# Tuning a minibinder against a cyclase

The starting design is a 78-residue helical minibinder that lays its fourth helix across the helices and strands of its target, a cyclase. All structures and outcomes described here are predicted by computation, and none has been measured in an experiment.

Target sequence: MHSTLIVARMDPEASLDVARQFAAFDATEMPDRMGTRRRQLFAYRGLYFHLQDFDADNGGELIEEAKSDPRFVRISEDLKPFIQAYDPATWRSPADAMATRFYSWESST

Starting binder sequence: SIYSKEEEKEIREIYDGASDEVKEGIDFAIEQYEKNKPKNYPVSNFIEFLKDYVKAESPPERLLAIFLFLIFALQGNQ

Modelled complex:
């Protein structure tokens, strides 16, 4: 299981619109193609948190093909009005929106 | 061309050093960058993105890099 956490800004009023976009996306076969096992979106004081758990055993070929899938491109475009970089003045690359995992623990069961 | 000669050379070096699978993602990103010509994301940032993309440790990180590039780097088209 590989987890990622994206941190950005989102007006709290946009949370239902964003959730609707992901609900539609997650109802397709796209999560299976990407190896996504769990998606959780959190809002806190103007911040947006996107936690995604990937199945480590899903092959990389399916994930690499997803980047140009019309549905992946479409949801990325549709999110533009709702989600902004945490600090637009200093954001230079995607790594600036990805949180660093500095501790991990998982139950054996 | 929106790139200087030095920038074109740097992008080509990144591309030529990448595996075929990663080249496909670079081609897509270049297509999107040139189509959108974002005002607030200069070529130097785009080159930094490409370097980070090639260095990403796993396919999920590369996919998320494309996702964030599409949302944040390409805002403010023109």

On helix 4, binder Leu63, Leu64, Phe67 and Leu68 meet a largely nonpolar surface that includes target Ile6, Met34, Phe54 and Leu79. Farther along, binder Phe72 and Ala73 reach target Trp91. Helix 3 runs beside target Arg92, Ser93 and Pro94, while helix 2 sits near target Glu64.

Each round makes one substitution in the template, meaning the best design so far, and is compared with it.

## Round 1: Pro60→Gln

This substitution leaves predicted binding about the same. Near the start of helix 4, proline touches target His2, Phe54 and Ile63. Glutamine keeps the latter two, which suggests that the His2 contact adds little. Proline stays.

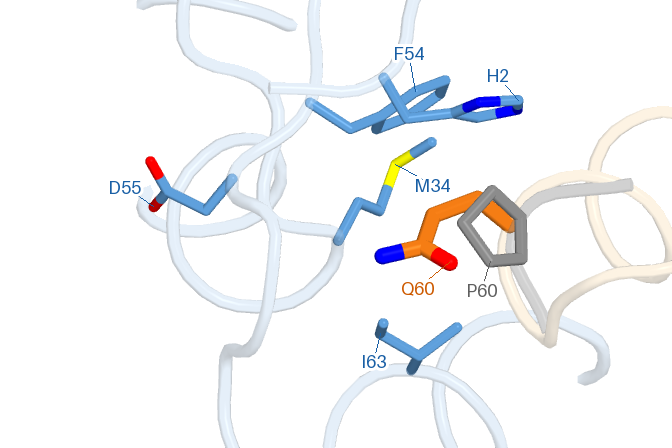
Pro60→Gln near target His2, Phe54 and Ile63, with the old side chain gray, the new one orange and target residues blue. These views use one predicted model apiece and draw its polar contacts as dashes; the text goes by what most predictions agree on, which may be fewer bonds.

## Round 2: Ala73→Met

Methionine at binder position 73 is expected neither to help nor to hurt. Alanine rests against target Trp91, whereas methionine finds no steady partner. Elsewhere, binder Tyr41 loses its hold on target Arg92, while contacts form with target Lys67, Val73 and Ala95. Such shifts may cancel out, and the template keeps alanine.

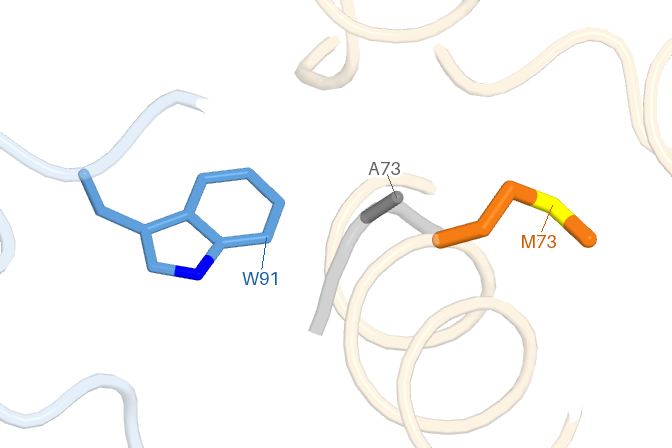
Ala73→Met beside target Trp91.

## Round 3: Tyr53→Glu

This helix 3 substitution is predicted to diminish binding sharply. Tyrosine only grazes target Glu64 and Lys67, and the variant cannot be placed reliably on the target, so contacts do not explain the loss. The ring may support the binder's own fold, or the new charge may repel target Glu64. Tyrosine is retained.

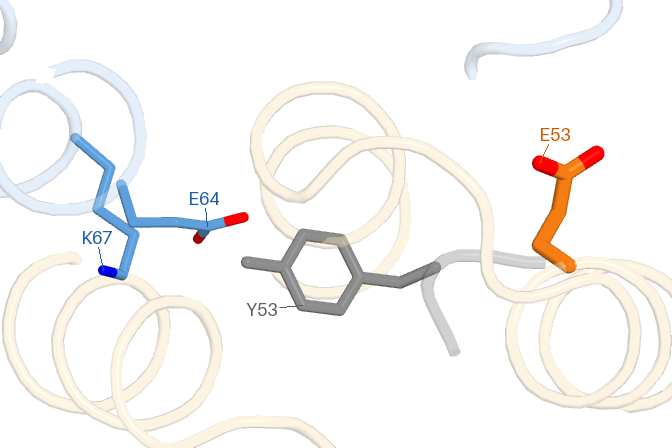
Tyr53→Glu laid onto the template's pose, near target Glu64 and Lys67.

## Round 4: Leu64→Ile

Predicted binding hardly moves with isoleucine at binder position 64. Both isomers lie against the target's strand residues Thr4, Ile6 and Phe54, and isoleucine also reaches target Met98. The surface seems to accept either nonpolar shape, and leucine remains.

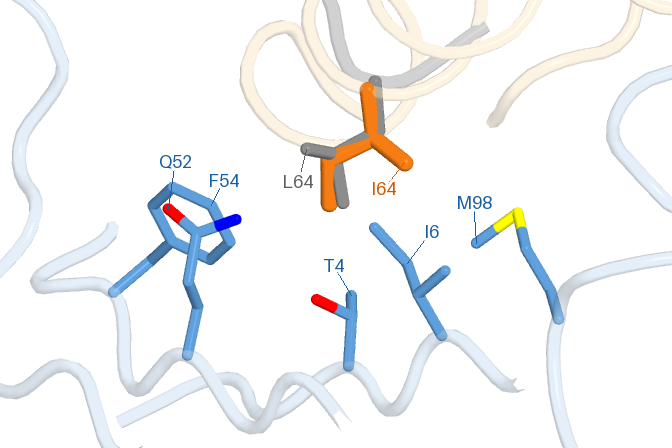
Leu64→Ile among target Thr4, Ile6, Phe54 and Met98.

## Round 5: Leu68→Ile

The same exchange one helical turn along is predicted to boost binding. Both side chains contact target Ile6, Pro94, Ala97 and Met98, so isoleucine, which branches nearer the backbone, may simply fit them better. Elsewhere, binder Phe28 gains target Lys67 and binder Leu70 gains target Phe72, while binder Ala65 eases off target Pro94. Ile68 enters the template.

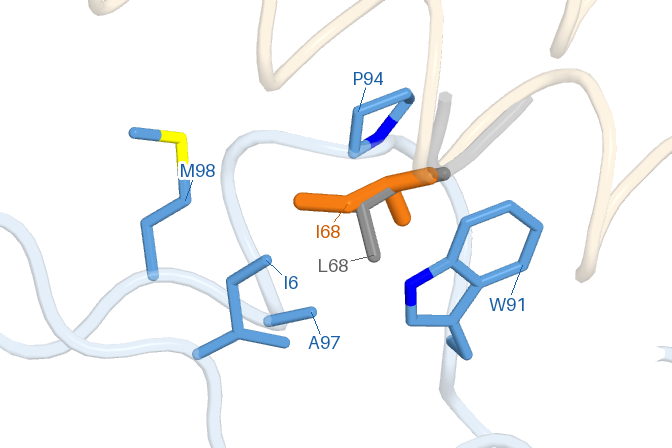
Leu68→Ile among target Ile6, Pro94, Ala97 and Met98.

## Round 6: Phe49→Tyr

Adding a hydroxyl to this helix 3 ring is expected to hurt. Either ring covers target Pro94, and the variant even gains contacts elsewhere, so the cause is unclear. The hydroxyl makes no hydrogen bond to the target and might be costly to shield from water. Phenylalanine stays.

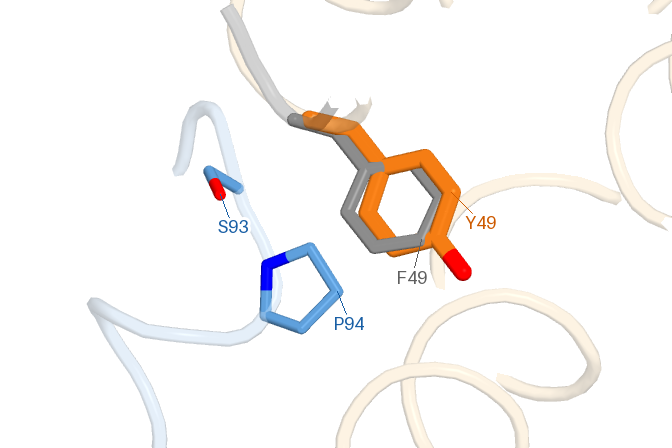
Phe49→Tyr beside target Ser93 and Pro94.

## Round 7: Glu61→Arg

Reversing the charge at binder position 61 makes little predicted difference. Glutamate hydrogen-bonds to target His2 and leans on target Met98, while arginine merely brushes target Thr4 and Met98. The hydrogen bond appears dispensable, but the template keeps glutamate.

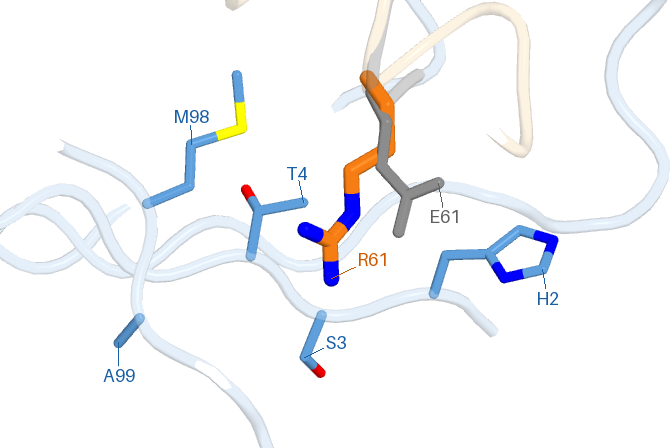
Glu61→Arg near target His2, Thr4 and Met98.

## Round 8: Glu24→Tyr

On helix 2, this substitution is predicted to be neutral. Glutamate forms a salt bridge with target Lys67 but also sits near the like charge of target Glu64. Tyrosine instead touches target Glu64 and Glu65 and hydrogen-bonds to target Ser68. The trade seems even and is not carried forward.

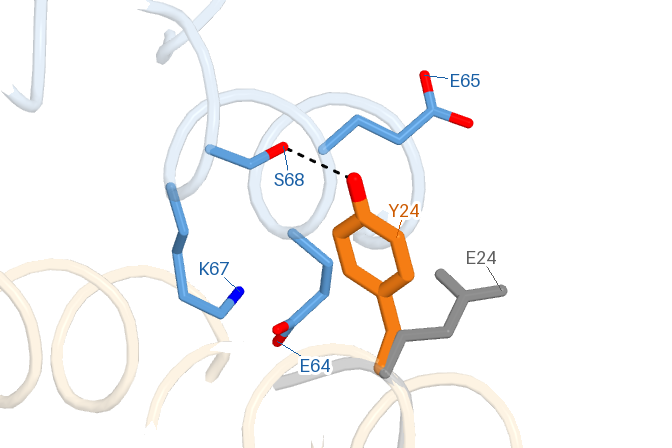
Glu24→Tyr near target Glu64, Glu65, Lys67 and Ser68.

## Round 9: Ile66→Met

Methionine at this helix 4 position is predicted to diminish binding. Isoleucine presses against target Phe72, whereas methionine meets target Lys67 instead. Giving up an aromatic partner for a flexible, charged one plausibly loosens the packing, despite contacts gained elsewhere. Isoleucine remains.

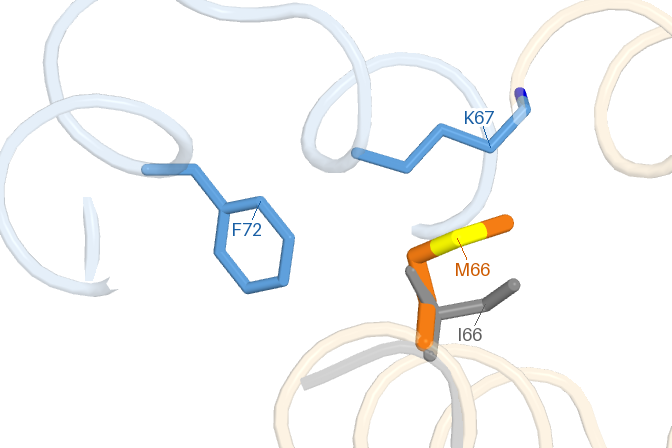
Ile66→Met beside target Lys67 and Phe72.

## Round 10: Ala65→Met

Lengthening the side chain at binder position 65 is expected to help. Alanine scarcely reaches target Pro94, but methionine settles against both Pro94 and target Met98. It probably covers nonpolar surface that a methyl group leaves open. Met65 joins Ile68 in the template.

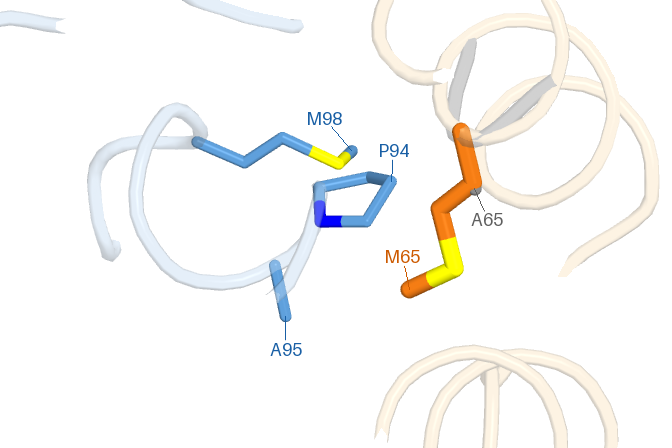
Ala65→Met near target Pro94, Ala95 and Met98.

## Round 11: Ile68→Met

Replacing binder Ile68 with methionine is expected to hurt. Contacts with target Ile6, Pro94 and Met98 persist, but the one with target Ala97 disappears. Since leucine reaches Ala97 and still trails isoleucine, shape probably matters beyond that single contact. The template keeps isoleucine.

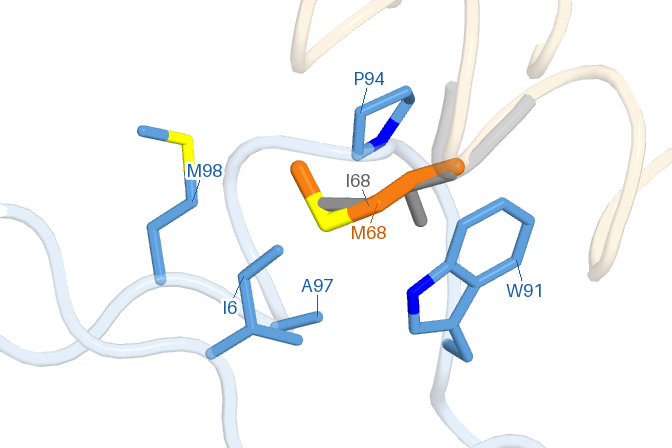
Ile68→Met among target Ile6, Pro94, Ala97 and Met98.

## Round 12: Ile71→Gln

Binding is predicted to hold steady with glutamine at binder position 71. Isoleucine spans target Ser76, Leu79 and Lys80, of which glutamine retains only Leu79. These partly polar surroundings may explain why an amide is tolerated. Isoleucine stays.

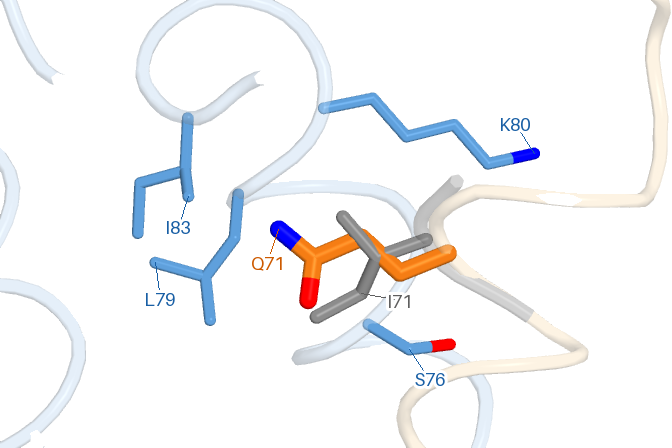
Ile71→Gln near target Ser76, Leu79, Lys80 and Ile83.

## Round 13: Pro59→Phe

An aromatic ring at the start of helix 4 has little effect on predicted binding. Proline touches target Gly59 and Ile63, and phenylalanine touches target Gly60 and Ile63. The larger side chain apparently finds no pocket to fill, and the template is unchanged.

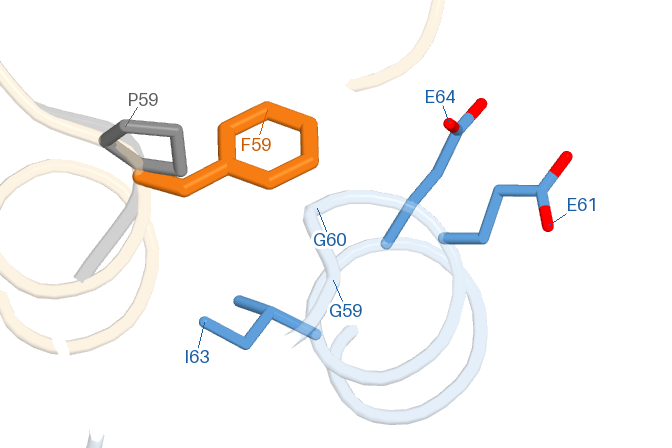
Pro59→Phe near target Gly59, Gly60 and Ile63.

## Round 14: Ser44→Ala

Removing this helix 3 hydroxyl is expected to make no real difference. Both residues only skim target Arg92, so the hydroxyl probably contributes little to the interface. Serine is retained.

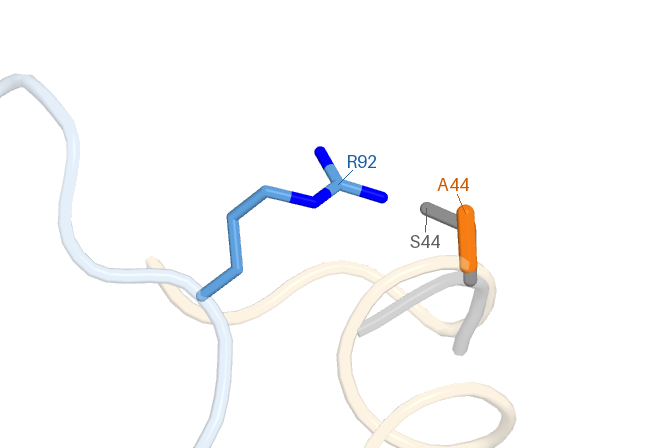
Ser44→Ala beside target Arg92.

## Round 15: Phe72→Leu

Leucine in place of the binder's Phe72 is predicted to boost binding. It gives up target Ala8 but keeps the target's loop residues Ile83, Gln84, Ala85 and Trp91. Binder Gln75 gains a hydrogen bond to the backbone of target Ile83, while binder Ile71 loses target Lys80. The smaller side chain may let the helix end seat more comfortably. Leu72 is carried forward.

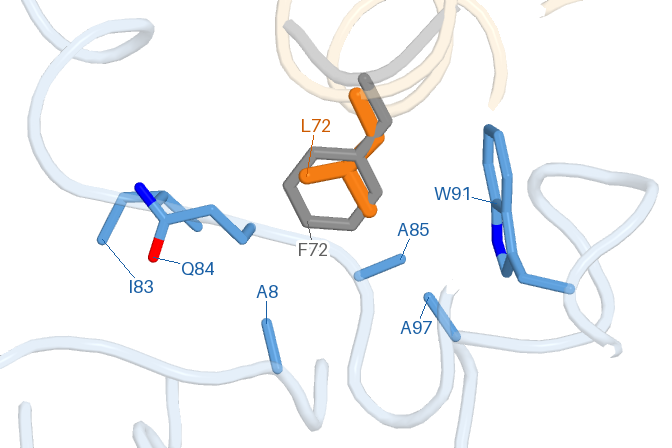
Phe72→Leu among target Ala8, Ile83, Gln84, Ala85 and Trp91.

## Round 16: Ile66→Met

In a template that now includes Met65 and Leu72, this substitution is again predicted to diminish binding. The side chain once more trades target Phe72 for target Lys67, and binder Phe67 also loses target Ile6. The repeat suggests a local preference for isoleucine, which stays.

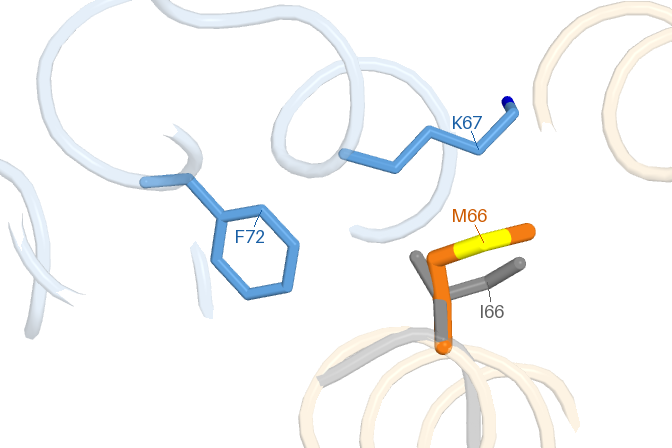
Ile66→Met with target Lys67 and Phe72.

## Round 17: Ala73→Val

Valine at the end of helix 4 is expected to hurt badly. It keeps alanine's contact with target Trp91 and adds target Pro94, but binder Ile66 loses target Phe72, and the start of the helix picks up target His2. Valine's branch near the backbone may shift or strain the helix, whereas the flexible methionine of round 2 could bend away. Alanine remains.

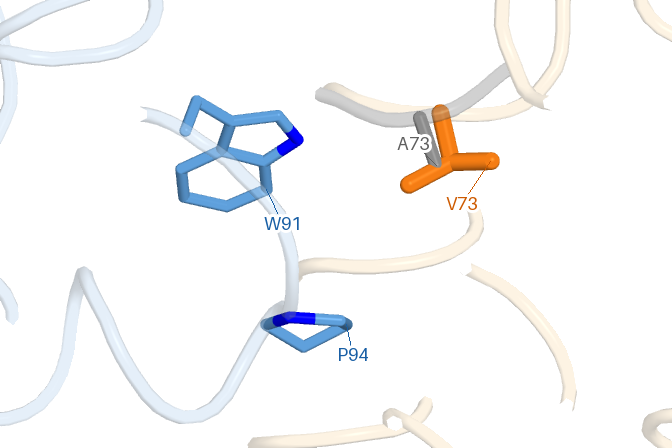
Ala73→Val beside target Trp91 and Pro94.

## Round 18: Leu74→Phe

This substitution in the loop after helix 4 leaves predicted binding essentially unchanged. A backbone hydrogen bond to target Lys80 gives way to packing against the same residue. Binder Leu64 and Ala73 lose target Met98 and Trp91, respectively, which the new packing may offset. Leucine stays.

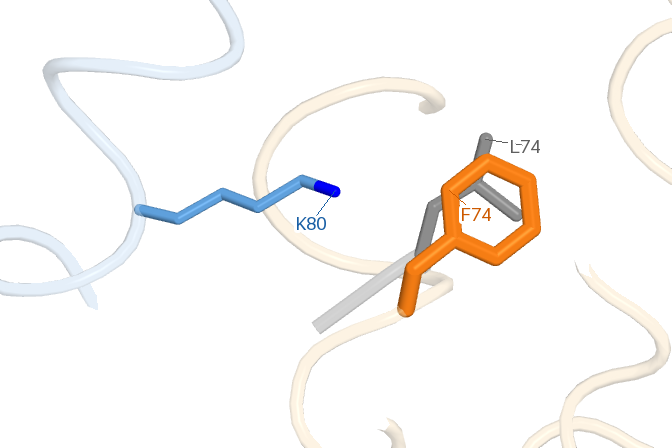
Leu74→Phe beside target Lys80.

## The resulting design

The best design combines Leu68→Ile, Ala65→Met and Phe72→Leu, all on helix 4. Together they are predicted to boost binding greatly over the starting design.

Final binder sequence: SIYSKEEEKEIREIYDGASDEVKEGIDFAIEQYEKNKPKNYPVSNFIEFLKDYVKAESPPERLLMIFIFLILALQGNQ

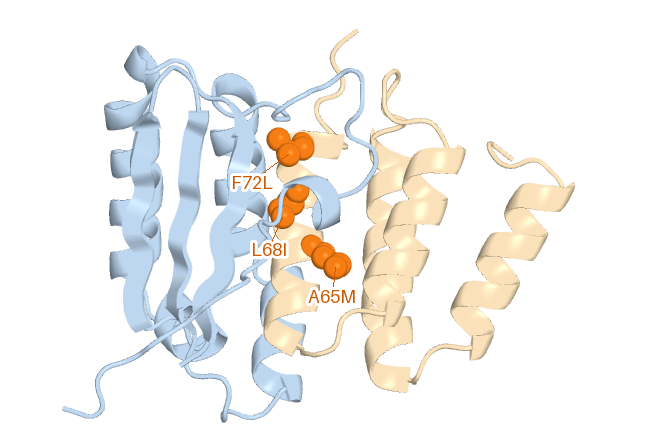
The final complex, with the target pale blue, the binder pale orange and the substituted side chains Met65, Ile68 and Leu72 as orange spheres.

## What this target wants from a binder

The predictions favor a nonpolar helix with closely fitted side chains. On the binder, that means branched isoleucine at 68 against target Ile6 and Ala97, a long methionine at 65 over target Pro94 and Met98, and leucine at 72 beside target Trp91. They also favor keeping binder Ile66 against target Phe72 and a small alanine at binder position 73.

Binder Leu63, Phe67 and Leu70 extend the modelled packing, while binder Tyr41, Asn45 and Glu48 hold target Arg92, although no round tests these positions. On helix 3, the predictions support retaining the aromatic Phe49 and Tyr53.

The substitutions predicted to cost most are glutamate at binder position 53 and valine at 73. Methionine at 66 or 68 and tyrosine at 49 are also expected to hurt. Many other positions tolerate the changes tried without benefiting, which suggests that shape along helix 4 matters more than simply adding contacts.